# Side-chain replacements in a nanobody against a Serratia lipoprotein

The target is a putative T6SS immunity periplasmic lipoprotein from Serratia: MKRIFPLAFPFLLAGCPSIGDRIPVDYPATANLRGGKVCITVQPQGDEKLAGISIYRLDEAQSRTFKFFDPLRDVAPNQCVPDEGYVFTPGQQYHFSVKLVSQKKEQAGEFPSAREFVAEFAVQQEGNQLRLEALRTPR

The starting nanobody, numbered sequentially along its chain, is: DVQLQASGGGSVQAGGSLRLSCVASQNISSFFFMGWYRQVPGSQRERVALIMDDQTDYAGSVEGRFTISRDNAKNSIYLQMNNLKPEDSAVYYCRALSYSTYWGQGTQVTVSS

Here is the predicted structure of the unmutated complex.
């Protein structure tokens, strides 16, 4: 049997990051083509509903388009998030943000009670068809 | 924990003006949006105005009379209320949305005929 009573053992635990030290991060949204149009999908949990969206070109980040949904709107995992007629231009890159809110978590005082989903993607012209390419991996 | 402190309520005659302020305890650029809601006793809170960056949204009943603005340096949003009507009387609440919803305490606005 060795002298394995590591004398600095407690000090290491005191310095370790904890889950409570993390800043909430966004969640991945998926950018797809559906009927030749950009379709963003997200993964709602529980009673989460759509509260808002924000869309901008990566080269025009100061010029955002957004929509608030009041009353909150239903959203499903395989349903395109409404983009309110936003026009995506081939050759451009976009940031599409989706905010979901859980009223149950909000009423219970839980943190977090809202989540943000993000897709960053390029829209490319390939022959007669569009193609999307993800620019950002899920976190 | 985020704190929102609303102020600027009061009593005015119809046609008058008031300016509400809401100060946040953290950098407001981190919120998805902020805004103002109002409530009369016995009714649900209703949206008055929302702001994200330089984009705004107004309830139809206040559009053209109310203006929401933000000052990131002061961590504040404002509601300039002009041409006030008796039906604008309510408790006004500041709201912020990020990873949770935060509400300020109410500030009473009373508009007399």
């Amino acid at each position: 049997m060795k002298r394995i009573f590591p004398l600095a053992f407690p000090f290491l635990l005191a310095g370790c990051p904890s889950i409570g030290d993390r800043i909430p991060v966004d969640y991945p949204a998926t950018a797809n083509l559906r009927g030749g149009k950009v379709c963003i999908t997200v993964q709602p949990q529980g009673d989460e509903k759509l509260a808002g969206i924000s869309i901008y070109r990566l080269d025009e980040a100061q010029s955002r388009t957004f929509k608030f949904f009041d009353p909150l709107r239903d959203v499903a995992p395989n349903q395109c998030v409404p983009d309110e007629g936003y026009v995506f231009t081939p050759g451009q890159q976009y940031h599409f943000s989706v905010k979901l809110v859980s009223q149950k978590k909000e009423q219970a005082g839980e943190f977090p009670s809202a989540r943000e989903f993000v897709a960053e993607f390029a829209v490319q012209q390939e022959g007669n068809q569009l193609r999307l390419e993800a620019l950002r991996t899920p976190r | 924990d985020v704190q929102l402190q609303a102020s600027g309520g009061g009593s005015v005659q119809a046609g008058g003006s008031l300016r509400l302020s809401c100060v946040a305890s953290q950098n407001i650029s981190s919120f998805f949006f902020m805004g103002w809601y109002r409530q009369v006793p016995g009714s649900q809170r209703e949206r008055v105005a929302l702001i994200m960056d330089d984009q705004t949204d107004y309830a139809g009943s206040v559009e053209g009379r109310f203006t929401i603005s933000r000052d990131n340096a002061k961590n504040s949003i404002y509601l300039q209320m002009n041409n006030l009507k008796p039906e604008d009387s309510a408790v006004y609440y500041c709201r912020a949305l990020s990873y949770s919803t935060y509400w300020g305490q109410g500030t009473q606005v009373t508009v007399s005929s």

All structures here are computed models, so every effect on binding is a prediction and not a measurement.

## Variant 1: F32Y

F32Y makes predicted binding much weaker than in the starting design, which serves as the first reference. The binder's F32, in CDR1, rests against the target's strand residues G52, I53 and K99. With tyrosine there, the model finds no reliable placement for the nanobody. The two side chains differ only by a hydroxyl group, which suggests that the site lacks either room or a hydrogen-bond partner for it. The reference keeps F32.

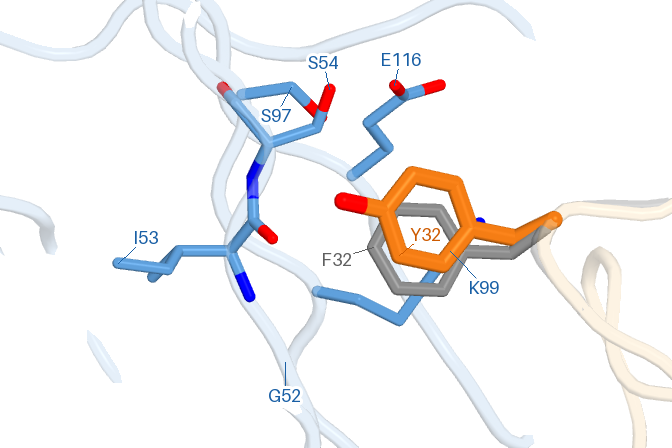
F32Y overlaid on the reference pose near target G52, I53 and K99, with the old side chain gray, the new one orange and target residues blue. Each close-up shows one of several predicted models, with close polar atoms joined by dashes; the discussion ignores those that don't recur across predictions.

## Variant 2: Q55T + T101V

With Q55T + T101V, predicted binding is stronger. In CDR2, Q55 hydrogen-bonds to the backbone of target R64 and touches target F66. The shorter threonine gives up that bond but meets both F66 and F68. In CDR3, valine cannot make the hydrogen bond that T101 forms with target E106, although it stays against that residue.

Exposed hydrogen bonds compete with water and often contribute little, so added nonpolar contact may outweigh their loss. Neither replacement can be credited separately, and both enter the new reference.

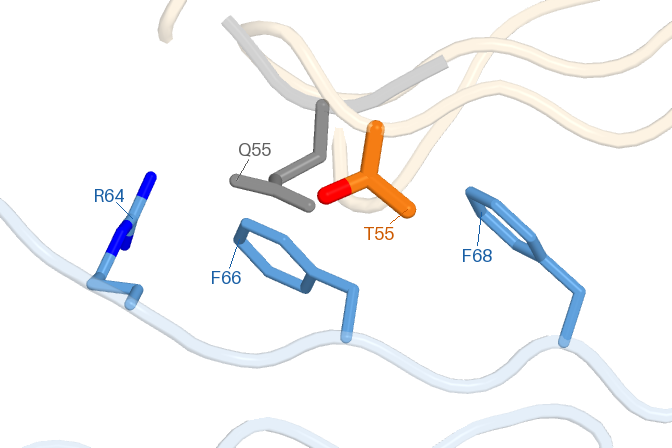
Q55T beside target R64, F66 and F68.

## Variant 3: F32H + T55M + Y99L

Predicted binding weakens with F32H + T55M + Y99L, and the nanobody adopts a different pose. H32 leaves the phenylalanine's site for the target's E106, S113 and A114, while M55 still touches target F66 and F68.

In the reference, Y99 of CDR3 lies against target P24 and F111, pairs its backbone with S113 and A114, and hydrogen-bonds to E116. L99 has none of these partners and meets target Q107 instead. Displacing both CDR1 and CDR3 plausibly explains the loss, though no single replacement can be blamed. The reference is unchanged.

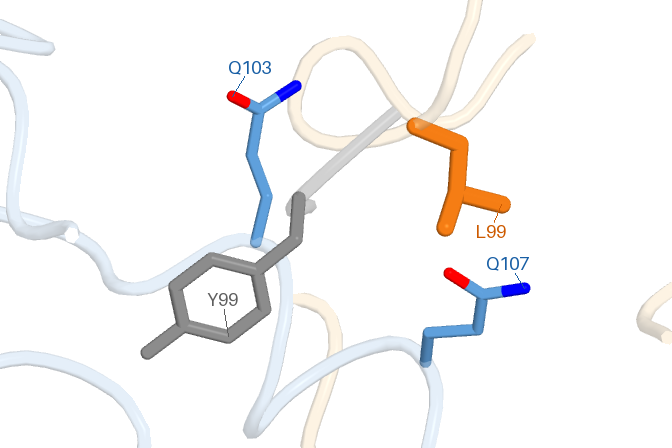
Y99L near target Q103 and Q107, with the earlier binder overlaid on the variant's pose.

## Variant 4: D57L

D57L gives much weaker predicted binding. Leucine might seem a natural neighbor for target F68, and it touches that ring just as the CDR2 aspartate does. Elsewhere, binder L97 gains contact with target K99, and binder Y99 loses its hydrogen bond to target E116. These small shifts do not explain so large a drop. The reference retains D57.

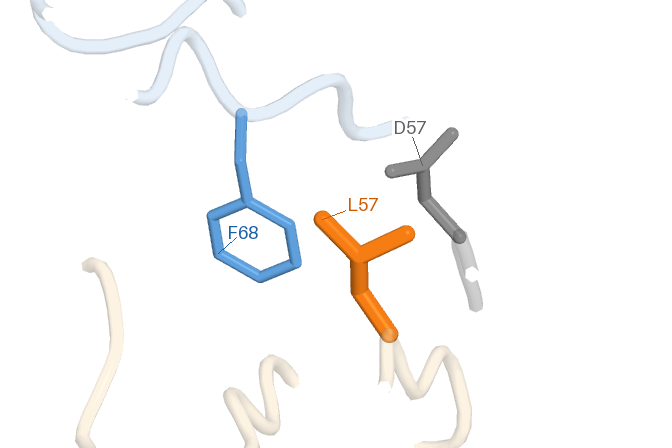
D57L next to target F68.

## Variant 5: F33N + S98G + Y99D

The combination F33N + S98G + Y99D strengthens predicted binding. In CDR1, the smaller N33 maintains contact with target F68. In CDR3, G98 preserves the backbone hydrogen bond to target K99. D99 loses the tyrosine's contacts with target P24 and E116, but still touches F111 and pairs its backbone with S113 and A114.

Nearby, binder S100 leaves target F111 and gains a hydrogen bond to the backbone of S113. Binder L97 now reaches target K99, and binder V101 reaches the target's own V101. Smaller side chains may let CDR3 settle more closely while its main chain does the bonding. All three replacements are carried forward, with their individual contributions unresolved.

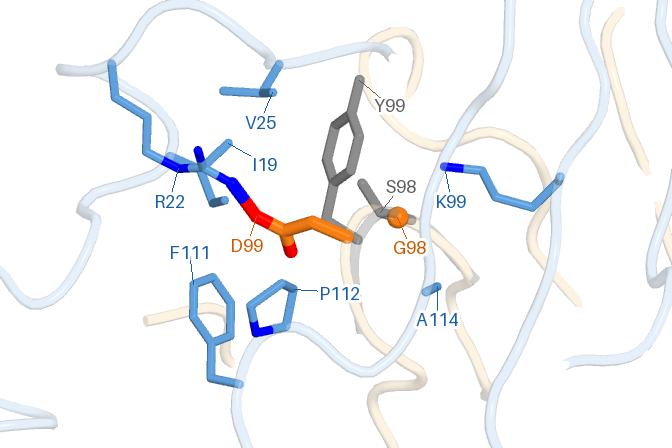
Y99D and S98G near target K99, F111, P112 and A114.

## Variant 6: G98R

G98R leaves predicted binding about the same. Arginine makes the same backbone hydrogen bond to target K99 as glycine, although the contact between binder V101 and target V101 disappears. Serine also makes this bond, so position 98 appears to act mainly through its main chain. G98 stays in the reference.

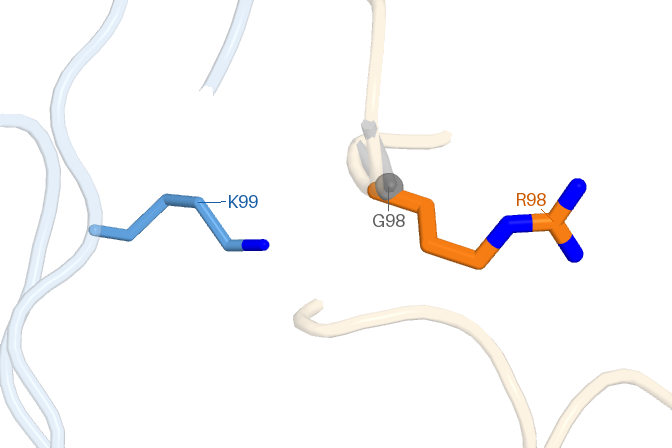
G98R beside target K99.

## Variant 7: F32V + G98D + S100Y

Predicted binding falls sharply with F32V + G98D + S100Y, and no dependable complex emerges. Valine is probably too short to cover the target's G52, I53, S54 and K99 as F32 does in the reference. Tyrosine replaces a small CDR3 serine that hydrogen-bonds to target S113, and it may crowd that loop. Whether D98 could keep the backbone bond to target K99 cannot be judged without a pose. The variant is set aside.

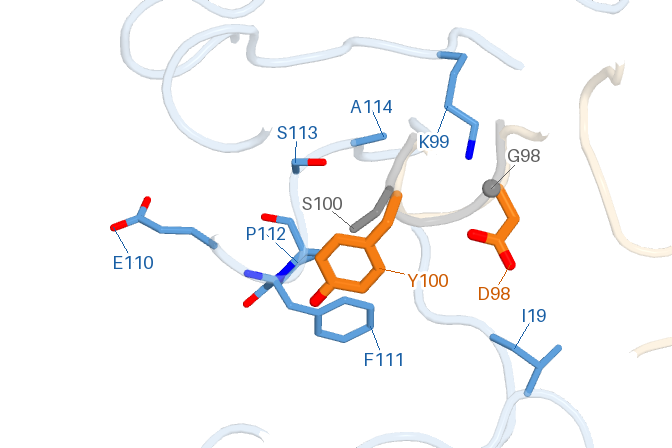
S100Y and G98D overlaid on the reference pose near target K99, F111, S113 and A114.

## Variant 8: T55N + D99G + V101S

For T55N + D99G + V101S, predicted binding is much weaker and the pose changes. N55 trades the threonine's contact with target F68 for contact with F66 and a hydrogen bond to R64. G99 bonds through its backbone to target E106, abandoning the F111 contact and the pairing with S113 and A114. S101 has no consistent partner, whereas valine touches target V101 and E106.

As in variant 3, CDR3 leaves its backbone partners, and the new hydrogen bonds apparently fail to compensate. None of these replacements is kept.

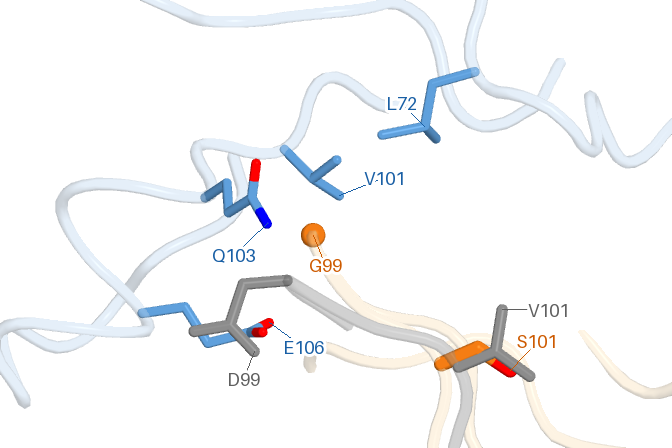
D99G and V101S near target V101, Q103 and E106, with the earlier binder overlaid on the variant's pose.

## Variant 9: F32L

F32L greatly weakens predicted binding and leaves the nanobody's position uncertain. Leucine is hydrophobic, but its branched side chain lacks the flat face that F32 presents to target G52, I53, S54 and K99. Together with F32Y, this suggests that the site needs both the shape and the nonpolar character of a phenyl ring. F32 remains.

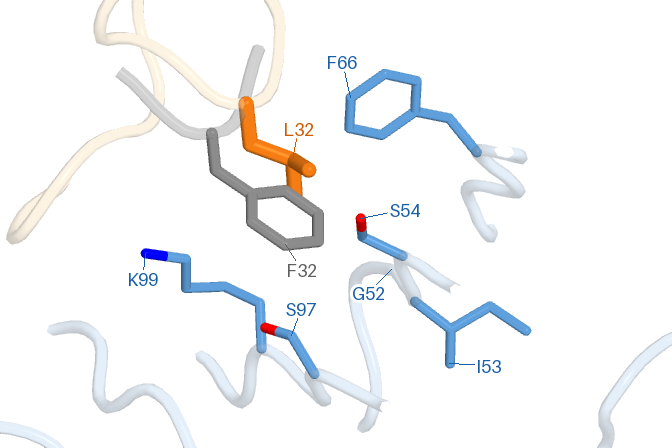
F32L near target G52, I53, S54 and K99.

## Variant 10: N33W + V101K

N33W + V101K also yields much weaker predicted binding, with no trustworthy pose. Tryptophan may be too bulky beside target F68, although phenylalanine fits at position 33 in earlier designs. Lysine could in principle pair with target E106, but it replaces a compact valine that also touches target V101, and it brings a positive charge toward the target's K99. Either replacement could be responsible, and the reference takes neither.

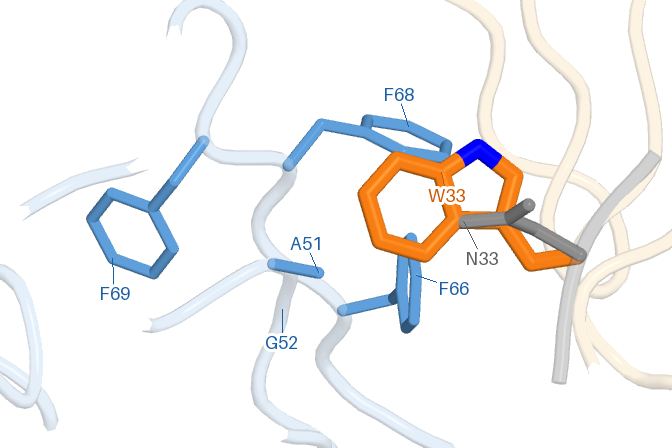
N33W overlaid on the reference pose near target G52, F66 and F68.

## Variant 11: F32E + I51N + S100L

A large drop in predicted binding follows F32E + I51N + S100L, and the model again cannot place the binder reliably. Glutamate puts a charge into the site of the F32 ring, while leucine lacks the hydroxyl that S100 can offer target S113. I51 in CDR2 only grazes target F68, so asparagine there might matter more to the nanobody's own fold. The loss of F32 could be enough by itself, given variants 1 and 9. The reference stands.

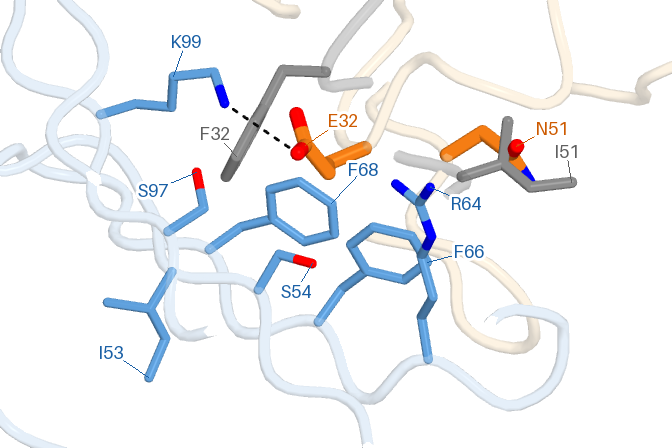
F32E and I51N near target I53, S54, F66, F68 and K99.

## Variant 12: T56R

Predicted binding is essentially unchanged by T56R. This CDR2 threonine makes only a glancing contact with target F68, and arginine finds no lasting partner. The position seems to lie at the rim of the interface, where a long charged side chain can stay in solvent. T56 is retained.

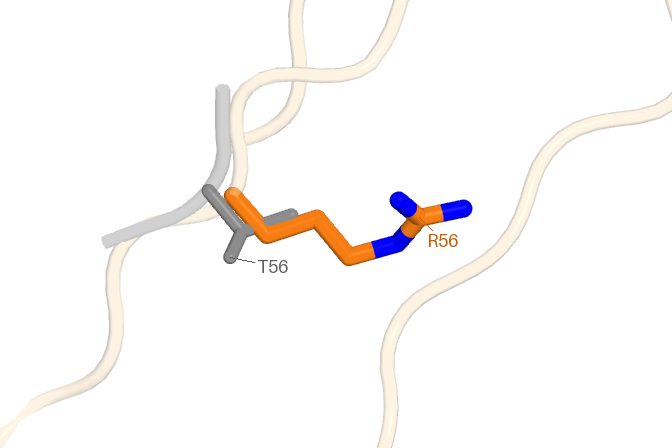
T56R, with no target residue close enough to be drawn.

## Variant 13: S30D + F32Q

S30D + F32Q makes predicted binding far weaker. Position 30 in CDR1 does not consistently touch the target as either serine or aspartate. Q32 keeps contact with target K99 but loses G52, I53 and S54. Removal of the ring is therefore the likelier cause, although an indirect effect of D30 cannot be excluded. Both replacements are dropped.

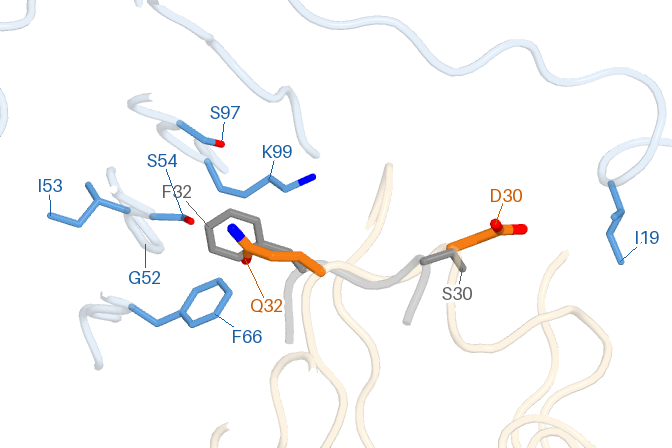
F32Q and S30D near target G52, I53, S54 and K99.

## Variant 14: M52A

With M52A, predicted binding is much stronger. Despite its size, alanine at this CDR2 position still touches target F66 and F68, as methionine does. Binder F32 now reaches target F68 too, while binder V101 loses its contact with target V101.

Methionine probably holds the surfaces slightly apart, whereas a methyl group lets the target's rings approach the nanobody more closely. Because M52A is the only replacement, the gain belongs to it, and this variant becomes the reference.

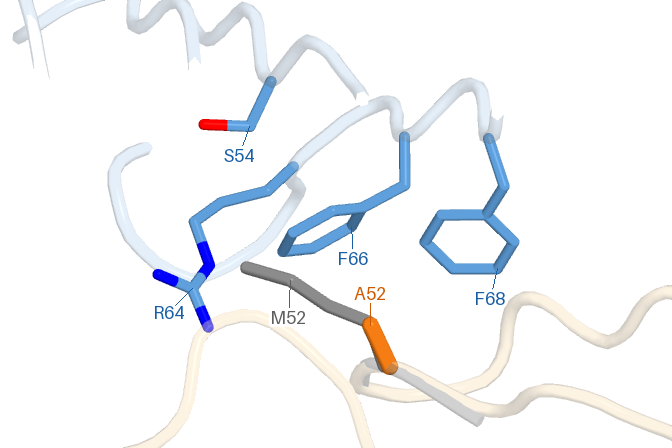
M52A beside target S54, R64, F66 and F68.

## Variant 15: A52F + D53Y

Predicted binding becomes much weaker with A52F + D53Y. F52 still meets target F66 and F68, but restores bulk where trimming has just helped. Its CDR2 neighbor D53 forms a salt bridge with target R64 and touches F66 in the reference, and tyrosine keeps neither interaction. Crowding and the lost charge pair may both contribute. The reference is unchanged.

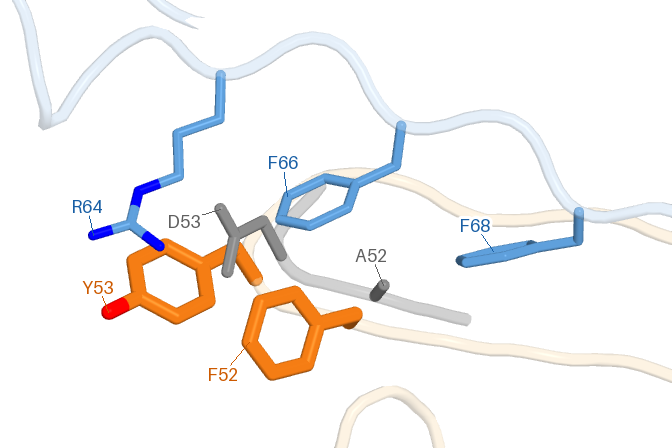
A52F and D53Y beside target R64, F66 and F68.

## The resulting design

The best design is variant 14, which carries F33N + M52A + Q55T + S98G + Y99D + T101V. Its predicted binding is much stronger than that of the starting nanobody, and its interface is modeled with confidence.

Its sequence is: DVQLQASGGGSVQAGGSLRLSCVASQNISSFFNMGWYRQVPGSQRERVALIADDTTDYAGSVEGRFTISRDNAKNSIYLQMNNLKPEDSAVYYCRALGDSVYWGQGTQVTVSS

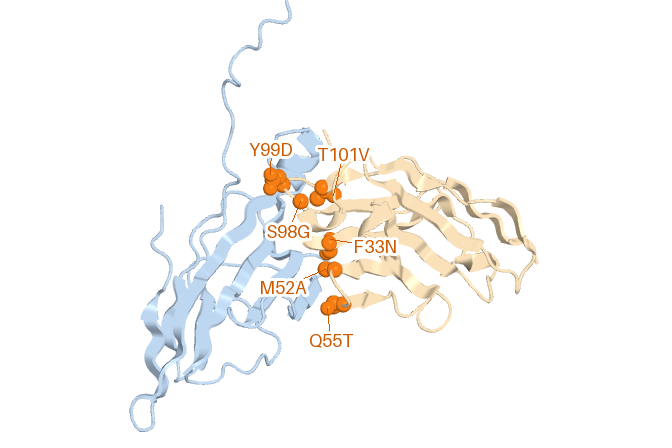
The final complex, with the target pale blue, the binder pale orange and side chains that differ from the start shown as orange spheres.

## What this target wants from a binder

The predictions favor phenylalanine at binder position 32, against the target's G52, I53, F66, F68 and K99. Tyrosine and leucine each greatly weaken predicted binding, and every combination that removes F32 also fares worse.

Around target F66 and F68, the models favor compact side chains, most clearly alanine at binder position 52, accompanied by N33, L50, T55 and D57. Binder D53 supplies a negative charge for target R64. From the framework, Y37 and R47 meet target D70, and W103 hydrogen-bonds to target E106.

In CDR3, the favored arrangement bonds the backbone of position 98 to target K99, and that of position 99 to target S113 and A114. A small polar S100 also bonds to S113, while the nonpolar L97 and V101 cover the target's K99, V101 and E106. Binder positions 56 and 98 accept arginine without a predicted gain.

The predictions argue against bulk at binder position 52, leucine in place of D57, and combinations that pull CDR3 from its backbone partners. They favor a close fit over simply making side chains larger or more hydrophobic.